# Mutations in a minibinder against the flagellar FliJ protein

The target is the flagellar FliJ protein from Eubacteriales.

Target sequence: MTNYKFKLQKLLDIKIKEEEESKLEYTKAQNDKKTLEDNIKKLGCSYKKYAQFEESEDTISQKVRLNYLHSISQTIEQSNKILVEKEKIVVEAKDKFIERQIDRKSLETLKENKFIKIRKEEARKEQIENDEFALYAYMRNKKNIS

Starting binder sequence: ERERSEEEEEEELARQIREAAKQIPDPGQSQIVKNLLRMARQLAAGVPNPEERRKALRKTRRAILKILKDL

Backbone model:
Amino acid sequence: MTNYKFKLQKLLDIKIKEEEESKLEYTKAQNDKKTLEDNIKKLGCSYKKYAQFEESEDTISQKVRLNYLHSISQTIEQSNKILVEKEKIVVEAKDKFIERQIDRKSLETLKENKFIKIRKEEARKEQIENDEFALYAYMRNKKNIS
Amino acid sequence: ERERSEEEEEEELARQIREAAKQIPDPGQSQIVKNLLRMARQLAAGVPNPEERRKALRKTRRAILKILKDL
């Protein structure tokens, strides 16, 4: 019994591929969100650095610094709005991945159950054959004695 | 002669800013740099004296380049 053929193997192979693809989409969505979070953190650090007033600062340098701080604030605000959307995409991708995983696991369970049923039937047939052989040998031995 | 050297230095500074801006992989930071460069042009346009305008633009670009190198 080395080559069991599951009737739905082609469907199982499709579900495995669908699960793999959805896992990659989920990972990509997580990475996209993480990248944006890291960029927001970097911008926050830059804001803190340039919000500090160190020394006598001429008017031009002050305008550049204040404009930079304003641009950072606007970018962080916009990035937080985008982050909400990326979180939605992560949740949707996770739900899709879980759905595909359930589909694949259901078919694998069906495949395993059919394999177990086949193994049990083979063991039952082998036991019957062994019992018939023992009976046959007993009957041959009894006939030869008699 | 010295005036040509100062023009060459200003061109080199502008080139360094463009090159540093190209190295920024983050779209949010790239947009911040574009906003700073626009602000630099606006500051220069607001200075009526041509010599003072040139000094203001140079100082502004140096401040921007310092920010770019911190990125």
């Amino acid at each position: 019994m080395t080559n069991y053929k599951f009737k739905l193997q082609k469907l199982l192979d499709i579900k495995i591929k669908e699960e793999e693809e959805s896992k990659l989409e989920y990972t990509k969505a997580q990475n996209d969100k993480k990248t944006l979070e890291d960029n927001i953190k970097k911008l926050g650090c830059s804001y803190k650095k340039y919000a500090q007033f160190e020394e006598s600062e001429d008017t031009i340098s002050q305008k550049v610094r204040l404009n930079y701080l304003h641009s950072i604030s606007q970018t962080i605000e916009q990035s937080n709005k985008i982050l909400v959307e990326k979180e939605k995409i992560v949740v949707e991708a996770k739900d899709k991945f879980i759905e595909r995983q359930i589909d694949r696991k259901s078919l694998e369970t069906l495949k395993e159950n059919k394999f177990i049923k086949i193994r049990k039937e083979e063991a039952r047939k082998e036991q019957i054959e062994n019992d018939e052989f023992a009976l046959y040998a007993y009957m041959r031995n009894k006939k030869n004695i008699s | 002669e010295r005036e040509r050297s100062e023009e060459e230095e200003e061109e080199e500074l502008a080139r360094q800013i463009r090159e540093a801006a190209k190295q920024i992989p983050d779209p949010g930071q790239s947009q911040i740099v574009k906003n700073l460069l626009r602000m630099a042009r606006q500051l220069a346009a607001g200075v009526p004296n041509p010599e003072e305008r040139r000094k203001a633009l140079r100082k502004t670009r140096r401040a921007i380049l310092k920010i770019l190198k911190d990125l």

All structures and binding effects described here are predicted by computation rather than measured by experiment.

## Trial 1: K to I at position 59 and D to Y at position 70

With K to I at position 59 and D to Y at position 70, both in helix 3, the binder is predicted to bind far worse. In the starting design, K59 rests against target I60, while D70 forms a salt bridge with target K49 and a hydrogen bond with target Y50. Tyrosine cannot keep the salt bridge, which may contribute, but the variant has no reliable pose to inspect. The starting design remains the baseline.

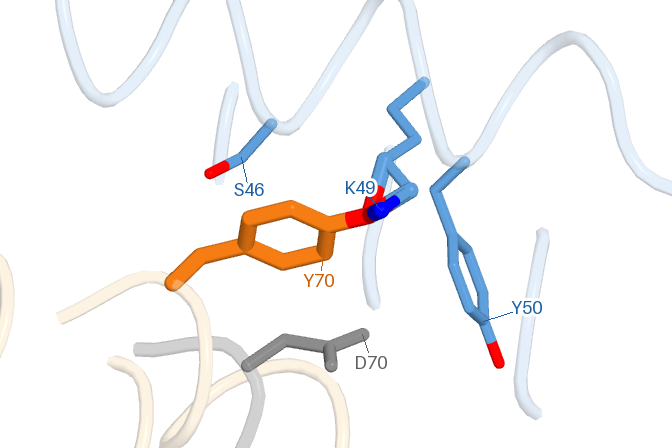
D to Y at position 70 near target S46, K49 and Y50, with the old side chain gray, the new one orange and target residues blue. Here and below, any dashes link polar atoms that lie close in one sampled model; only those that persist from model to model count as bonds in the text.

## Trial 2: D to T at position 26 and K to W at position 59

The predicted effect of D to T at position 26 with K to W at position 59 is strongly negative. D26, in a binder loop, hydrogen bonds to target N39. Threonine may miss that partner, and tryptophan may be too bulky beside target I60, although the new complex is too uncertain to show either.

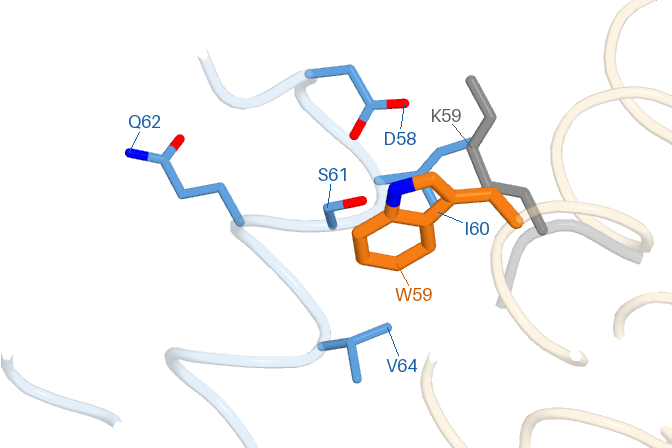
K to W at position 59, overlaid on the baseline pose near target D58, I60 and V64.

## Trial 3: N to Q at position 35 and L to K at position 36

Two helix 2 mutations, N to Q at position 35 and L to K at position 36, give a design far inferior by the score. Binder N35 only grazes target N67 and S71, whereas binder L36 packs against target N67 and Y68. No dependable pose emerges, but burying a charge in place of leucine is a plausible cost.

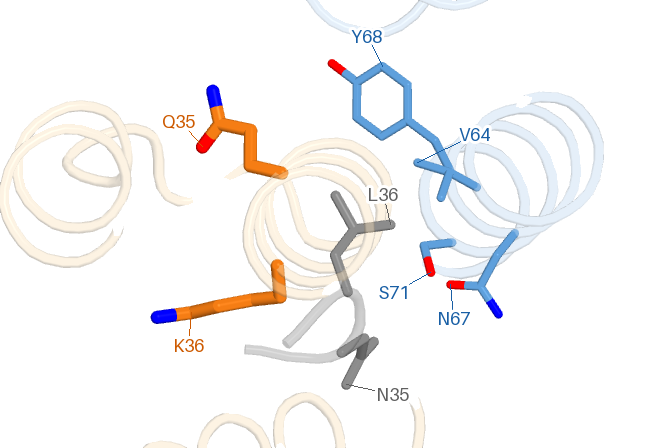
N to Q at position 35 and L to K at position 36, overlaid on the baseline pose near target N67, Y68 and S71.

## Trial 4: L to R at position 36 and K to F at position 66

Combining L to R at position 36 with K to F at position 66 makes predicted binding much worse. Binder K66, in helix 3, only brushes target Y50, so suspicion falls on the charge again introduced beside target N67 and Y68. The binder cannot be placed with confidence, and the two effects remain unseparated.

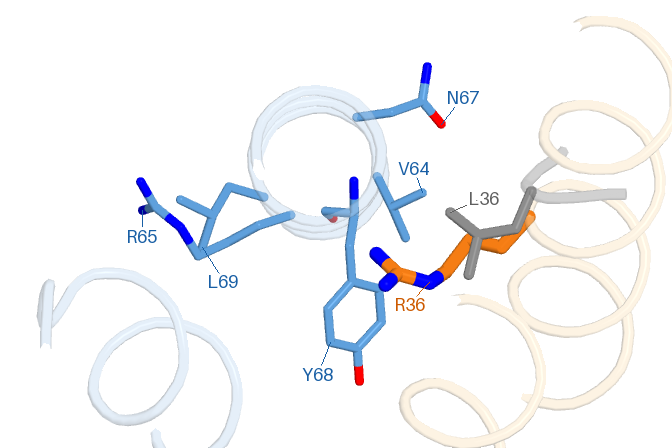
L to R at position 36, overlaid on the baseline pose near target V64, N67 and Y68.

## Trial 5: L to D at position 43

With L to D at position 43, in helix 2, the design is predicted to bind better. The leucine lay against target K63, and the aspartate forms a salt bridge with it, suggesting that a complementary charge suits this spot. Elsewhere, binder Q29 gains a hydrogen bond to target Y68, and binder I64 comes against target V64 as binder M39 leaves it. This design becomes the baseline.

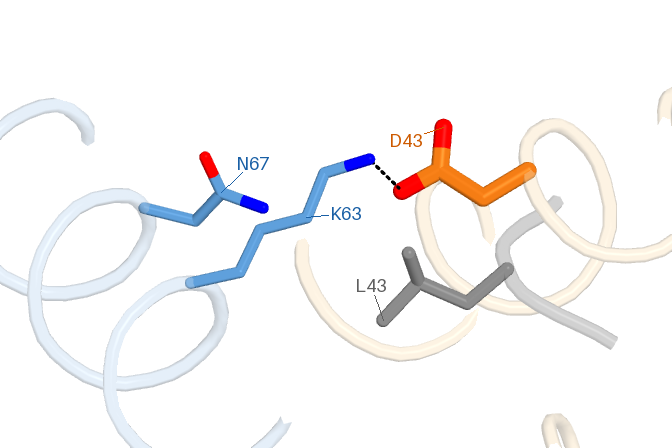
L to D at position 43, with target K63 and N67.

## Trial 6: I to Y at position 32 and K to M at position 59

I to Y at position 32 and K to M at position 59 together have a large negative predicted effect. In the baseline, I32 of helix 2 nestles among target Y68, S71, I72 and T75, and binder K59 pairs with target D58 while touching I60. Tyrosine may crowd the first site, and methionine lacks the charge for the second. The variant's own contacts are unresolved.

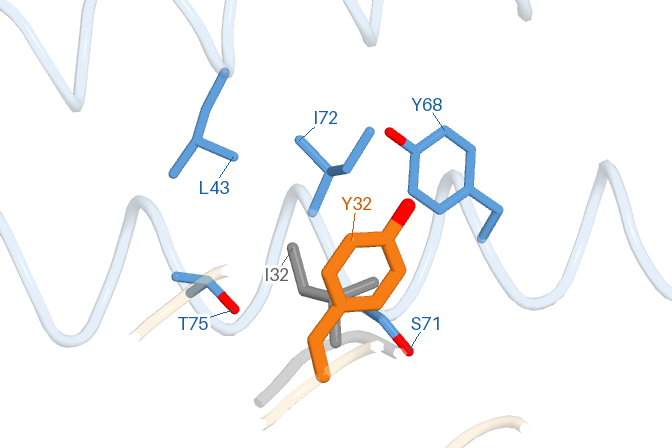
I to Y at position 32, overlaid on the baseline pose among target Y68, S71, I72 and T75.

## Trial 7: K to H at position 59 and T to N at position 60

The design carrying K to H at position 59 and T to N at position 60 is far inferior by the score. Histidine, shorter and mostly neutral, is probably a poor partner for target D58. Asparagine adds polarity where binder T60 lightly touches the nonpolar target residues I60 and V64. Without a credible pose, neither explanation can be checked.

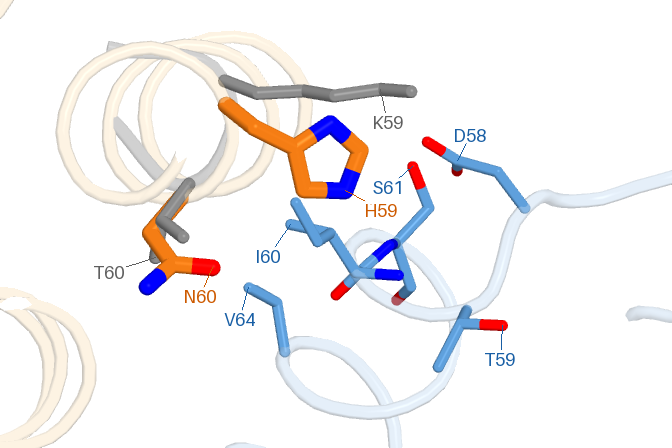
K to H at position 59 and T to N at position 60, overlaid on the baseline pose near target D58, I60 and V64.

## Trial 8: I to F at position 32 and K to R at position 59

Predicted binding is much worse after I to F at position 32 and K to R at position 59. Arginine keeps a positive charge available for target D58, so an aromatic ring crowding target Y68 and I72 is a tempting explanation. Arginine also differs from lysine in shape, however, and the binder's placement is uncertain.

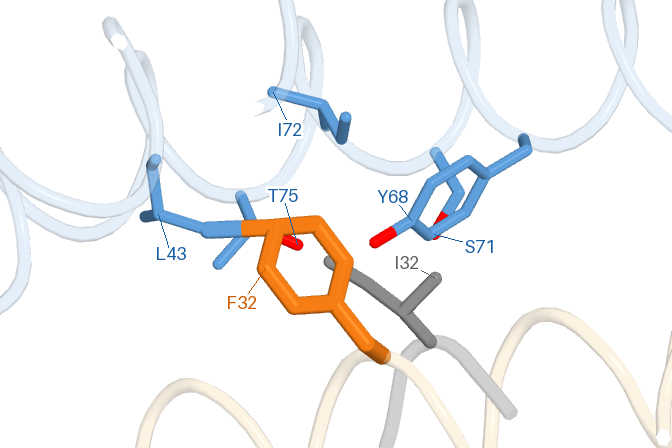
I to F at position 32, with target L43, Y68, S71, I72 and T75.

## Trial 9: I to L at position 32 and L to A at position 36

Pairing I to L at position 32 with L to A at position 36 is predicted to be strongly detrimental. Leucine keeps the volume of isoleucine but moves its branch point, while alanine removes most of the side chain that meets target N67 and Y68. No trustworthy pose results, which suggests that nonpolar character alone is insufficient on this face of helix 2.

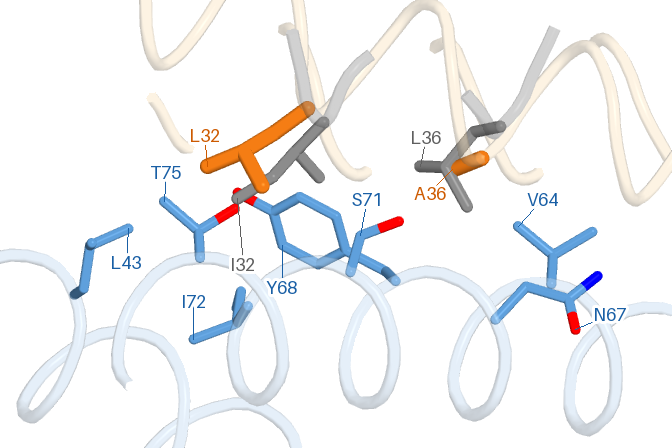
I to L at position 32 and L to A at position 36, with target N67, Y68, S71, I72 and T75.

## Trial 10: E to S at position 1 and I to V at position 32

E to S at position 1 with I to V at position 32 is superior by the score. Neither residue at position 1 makes a lasting target contact, so valine is the likelier cause, though it is not tested alone. It keeps the packing with target Y68, S71, I72 and T75 and adds a backbone hydrogen bond to S71, perhaps because a smaller side chain lets the helix settle closer.

Binder N35 also gains a hydrogen bond to target S71, while binder Q29 loses its bond to target Y68. Binder D43 trades its salt bridge for a hydrogen bond to target N67. Both mutations enter the baseline.

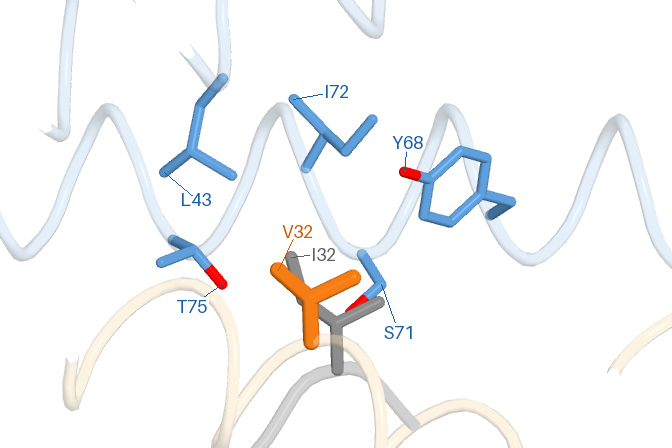
I to V at position 32, with target L43, Y68, S71, I72 and T75.

## Trial 11: N to Q at position 35

On its own, N to Q at position 35 leaves predicted binding essentially unchanged. The longer amide leans on target S71 instead of hydrogen bonding to it. Binder D26, V32 and D43 lose their hydrogen bonds, but binder Q31 gains one to target Q78 and the salt bridge to target K63 returns. These shifts appear to cancel, and the baseline keeps N35. In hindsight, the lysine at position 36 is the more probable culprit in trial 3.

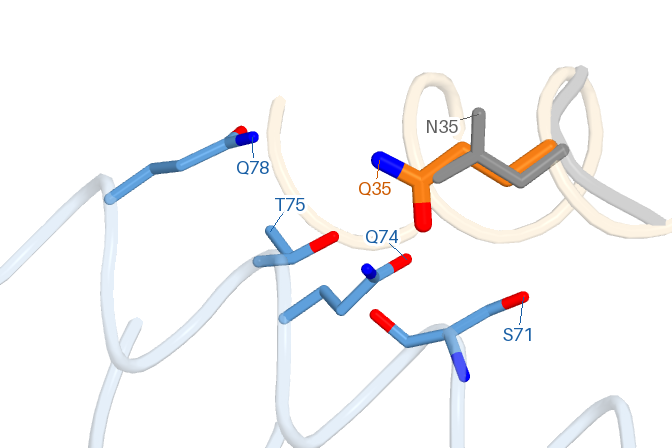
N to Q at position 35, with target S71, Q74, T75 and Q78.

## Trial 12: V to A at position 32 and I to V at position 67

After V to A at position 32 and I to V at position 67, the design is predicted to bind far worse. Binder I67, in helix 3, lies against target Y50 and Y68, and binder V32 also meets that Y68. Trimming both may leave the aromatic rings poorly covered, though there is no reliable complex to confirm it.

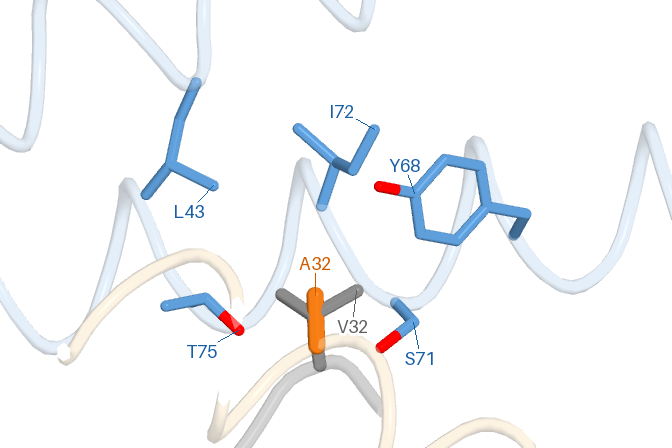
V to A at position 32, with target L43, Y68, S71, I72 and T75.

## Trial 13: D to L at position 26 and N to H at position 35

The predicted effect of D to L at position 26 with N to H at position 35 is strongly negative. Position 26 gives up its hydrogen bond to target N39 and rests on target K42, while position 35 switches its hydrogen bond from target S71 to N67. Binder P27 and M39 gain packing, but V32 loses target I72 and T75 along with its backbone bond to S71. The new contacts apparently cannot compensate for loosening that site.

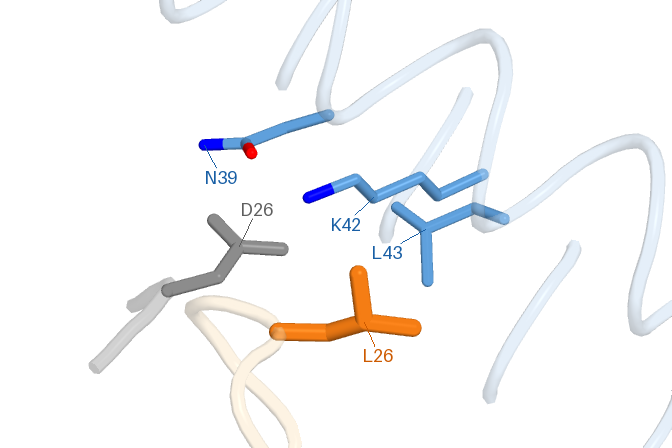
D to L at position 26, with target N39, K42 and L43.

## Trial 14: L to F at position 36 and A to Q at position 63

L to F at position 36 and A to Q at position 63 yield a design far inferior by the score. Both enlarge side chains already in contact: binder L36 with target N67 and Y68, and binder A63, in helix 3, with target V64. Crowding is a reasonable inference, although the pose is undetermined.

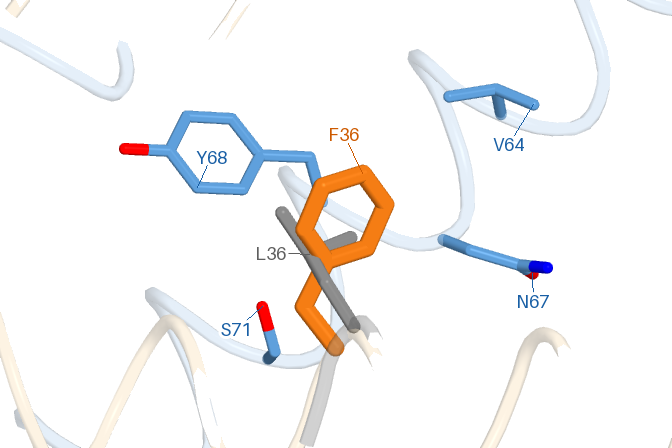
L to F at position 36, with target V64, N67, Y68 and S71.

## Trial 15: A to K at position 56 and I to A at position 67

With A to K at position 56 and I to A at position 67, both in helix 3, predicted binding falls sharply. Binder A56 scarcely reaches target I60, whereas binder I67 covers target Y50 and Y68. Losing that cover would fit trial 12, but the added lysine may also matter, and no convincing pose settles the question.

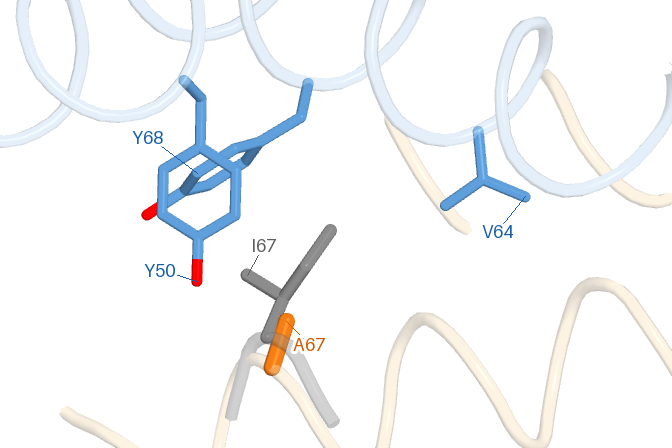
I to A at position 67, overlaid on the baseline pose near target Y50, V64 and Y68.

## Trial 16: G to L at position 28 and Q to R at position 29

The design with G to L at position 28 and Q to R at position 29, early in helix 2, is predicted to bind better. Glycine hardly touches target T75, but leucine reaches target L36, N39, I40, L43, T75 and S79. Position 29 moves from target L43 to K42, and binder V32 picks up target L43. Filling this partly hydrophobic patch plausibly outweighs the hydrogen bonds lost by binder D26 and N35, though neither mutation is tested alone. Both are kept.

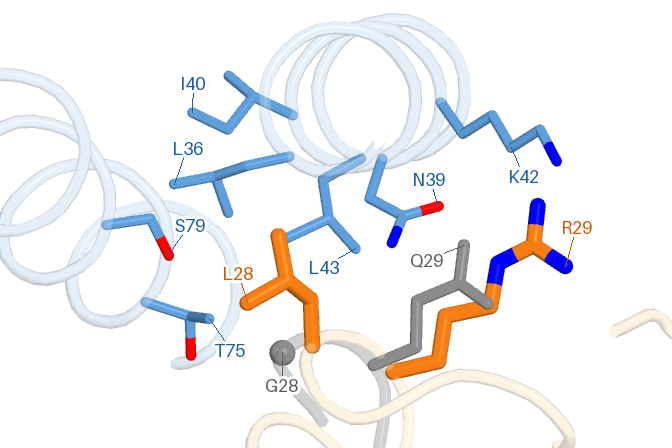
G to L at position 28 and Q to R at position 29, with target L36, N39, I40, K42, L43, T75 and S79.

## The final design and what the target favors

The design from trial 16 is the best overall and is predicted to bind far better than the start. It carries E to S at position 1, G to L at position 28, Q to R at position 29, I to V at position 32 and L to D at position 43.

Final binder sequence: SRERSEEEEEEELARQIREAAKQIPDPLRSQVVKNLLRMARQDAAGVPNPEERRKALRKTRRAILKILKDL

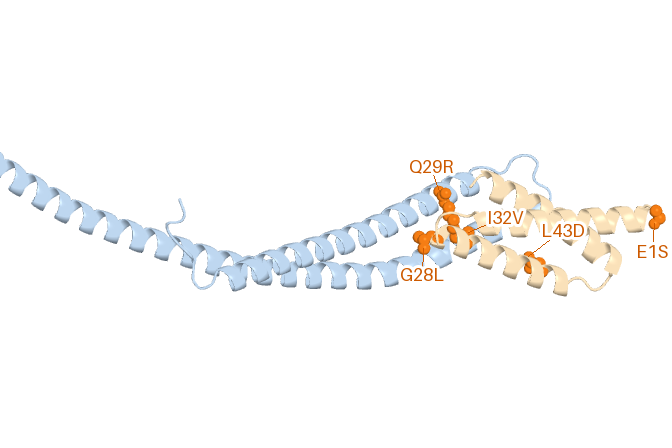
The final complex, with the target pale blue, the binder pale orange and side chains that differ from the start as orange spheres.

The predictions favor a closely fitted nonpolar face on binder helices 2 and 3. It has leucine at position 28 against target I40 and L43, a compact β-branched valine at 32 among target Y68, I72 and T75, and leucine at 36 beside target N67 and Y68. A small alanine at 63 meets target V64, and isoleucine at 67 covers target Y50 and Y68.

Around this face, the favored design places aspartates at binder positions 43 and 70, opposite target K63 and K49. It also keeps binder D26 by target N39, R29 by target K42 and K59 by target I60.

The predictions argue against aromatic residues at binder position 32, charge or a marked size change at 36, more bulk at 63, shortening at 67, and replacing D26, K59 or D70. Each of these cautions rests on paired mutations, so the blame on any one position is provisional.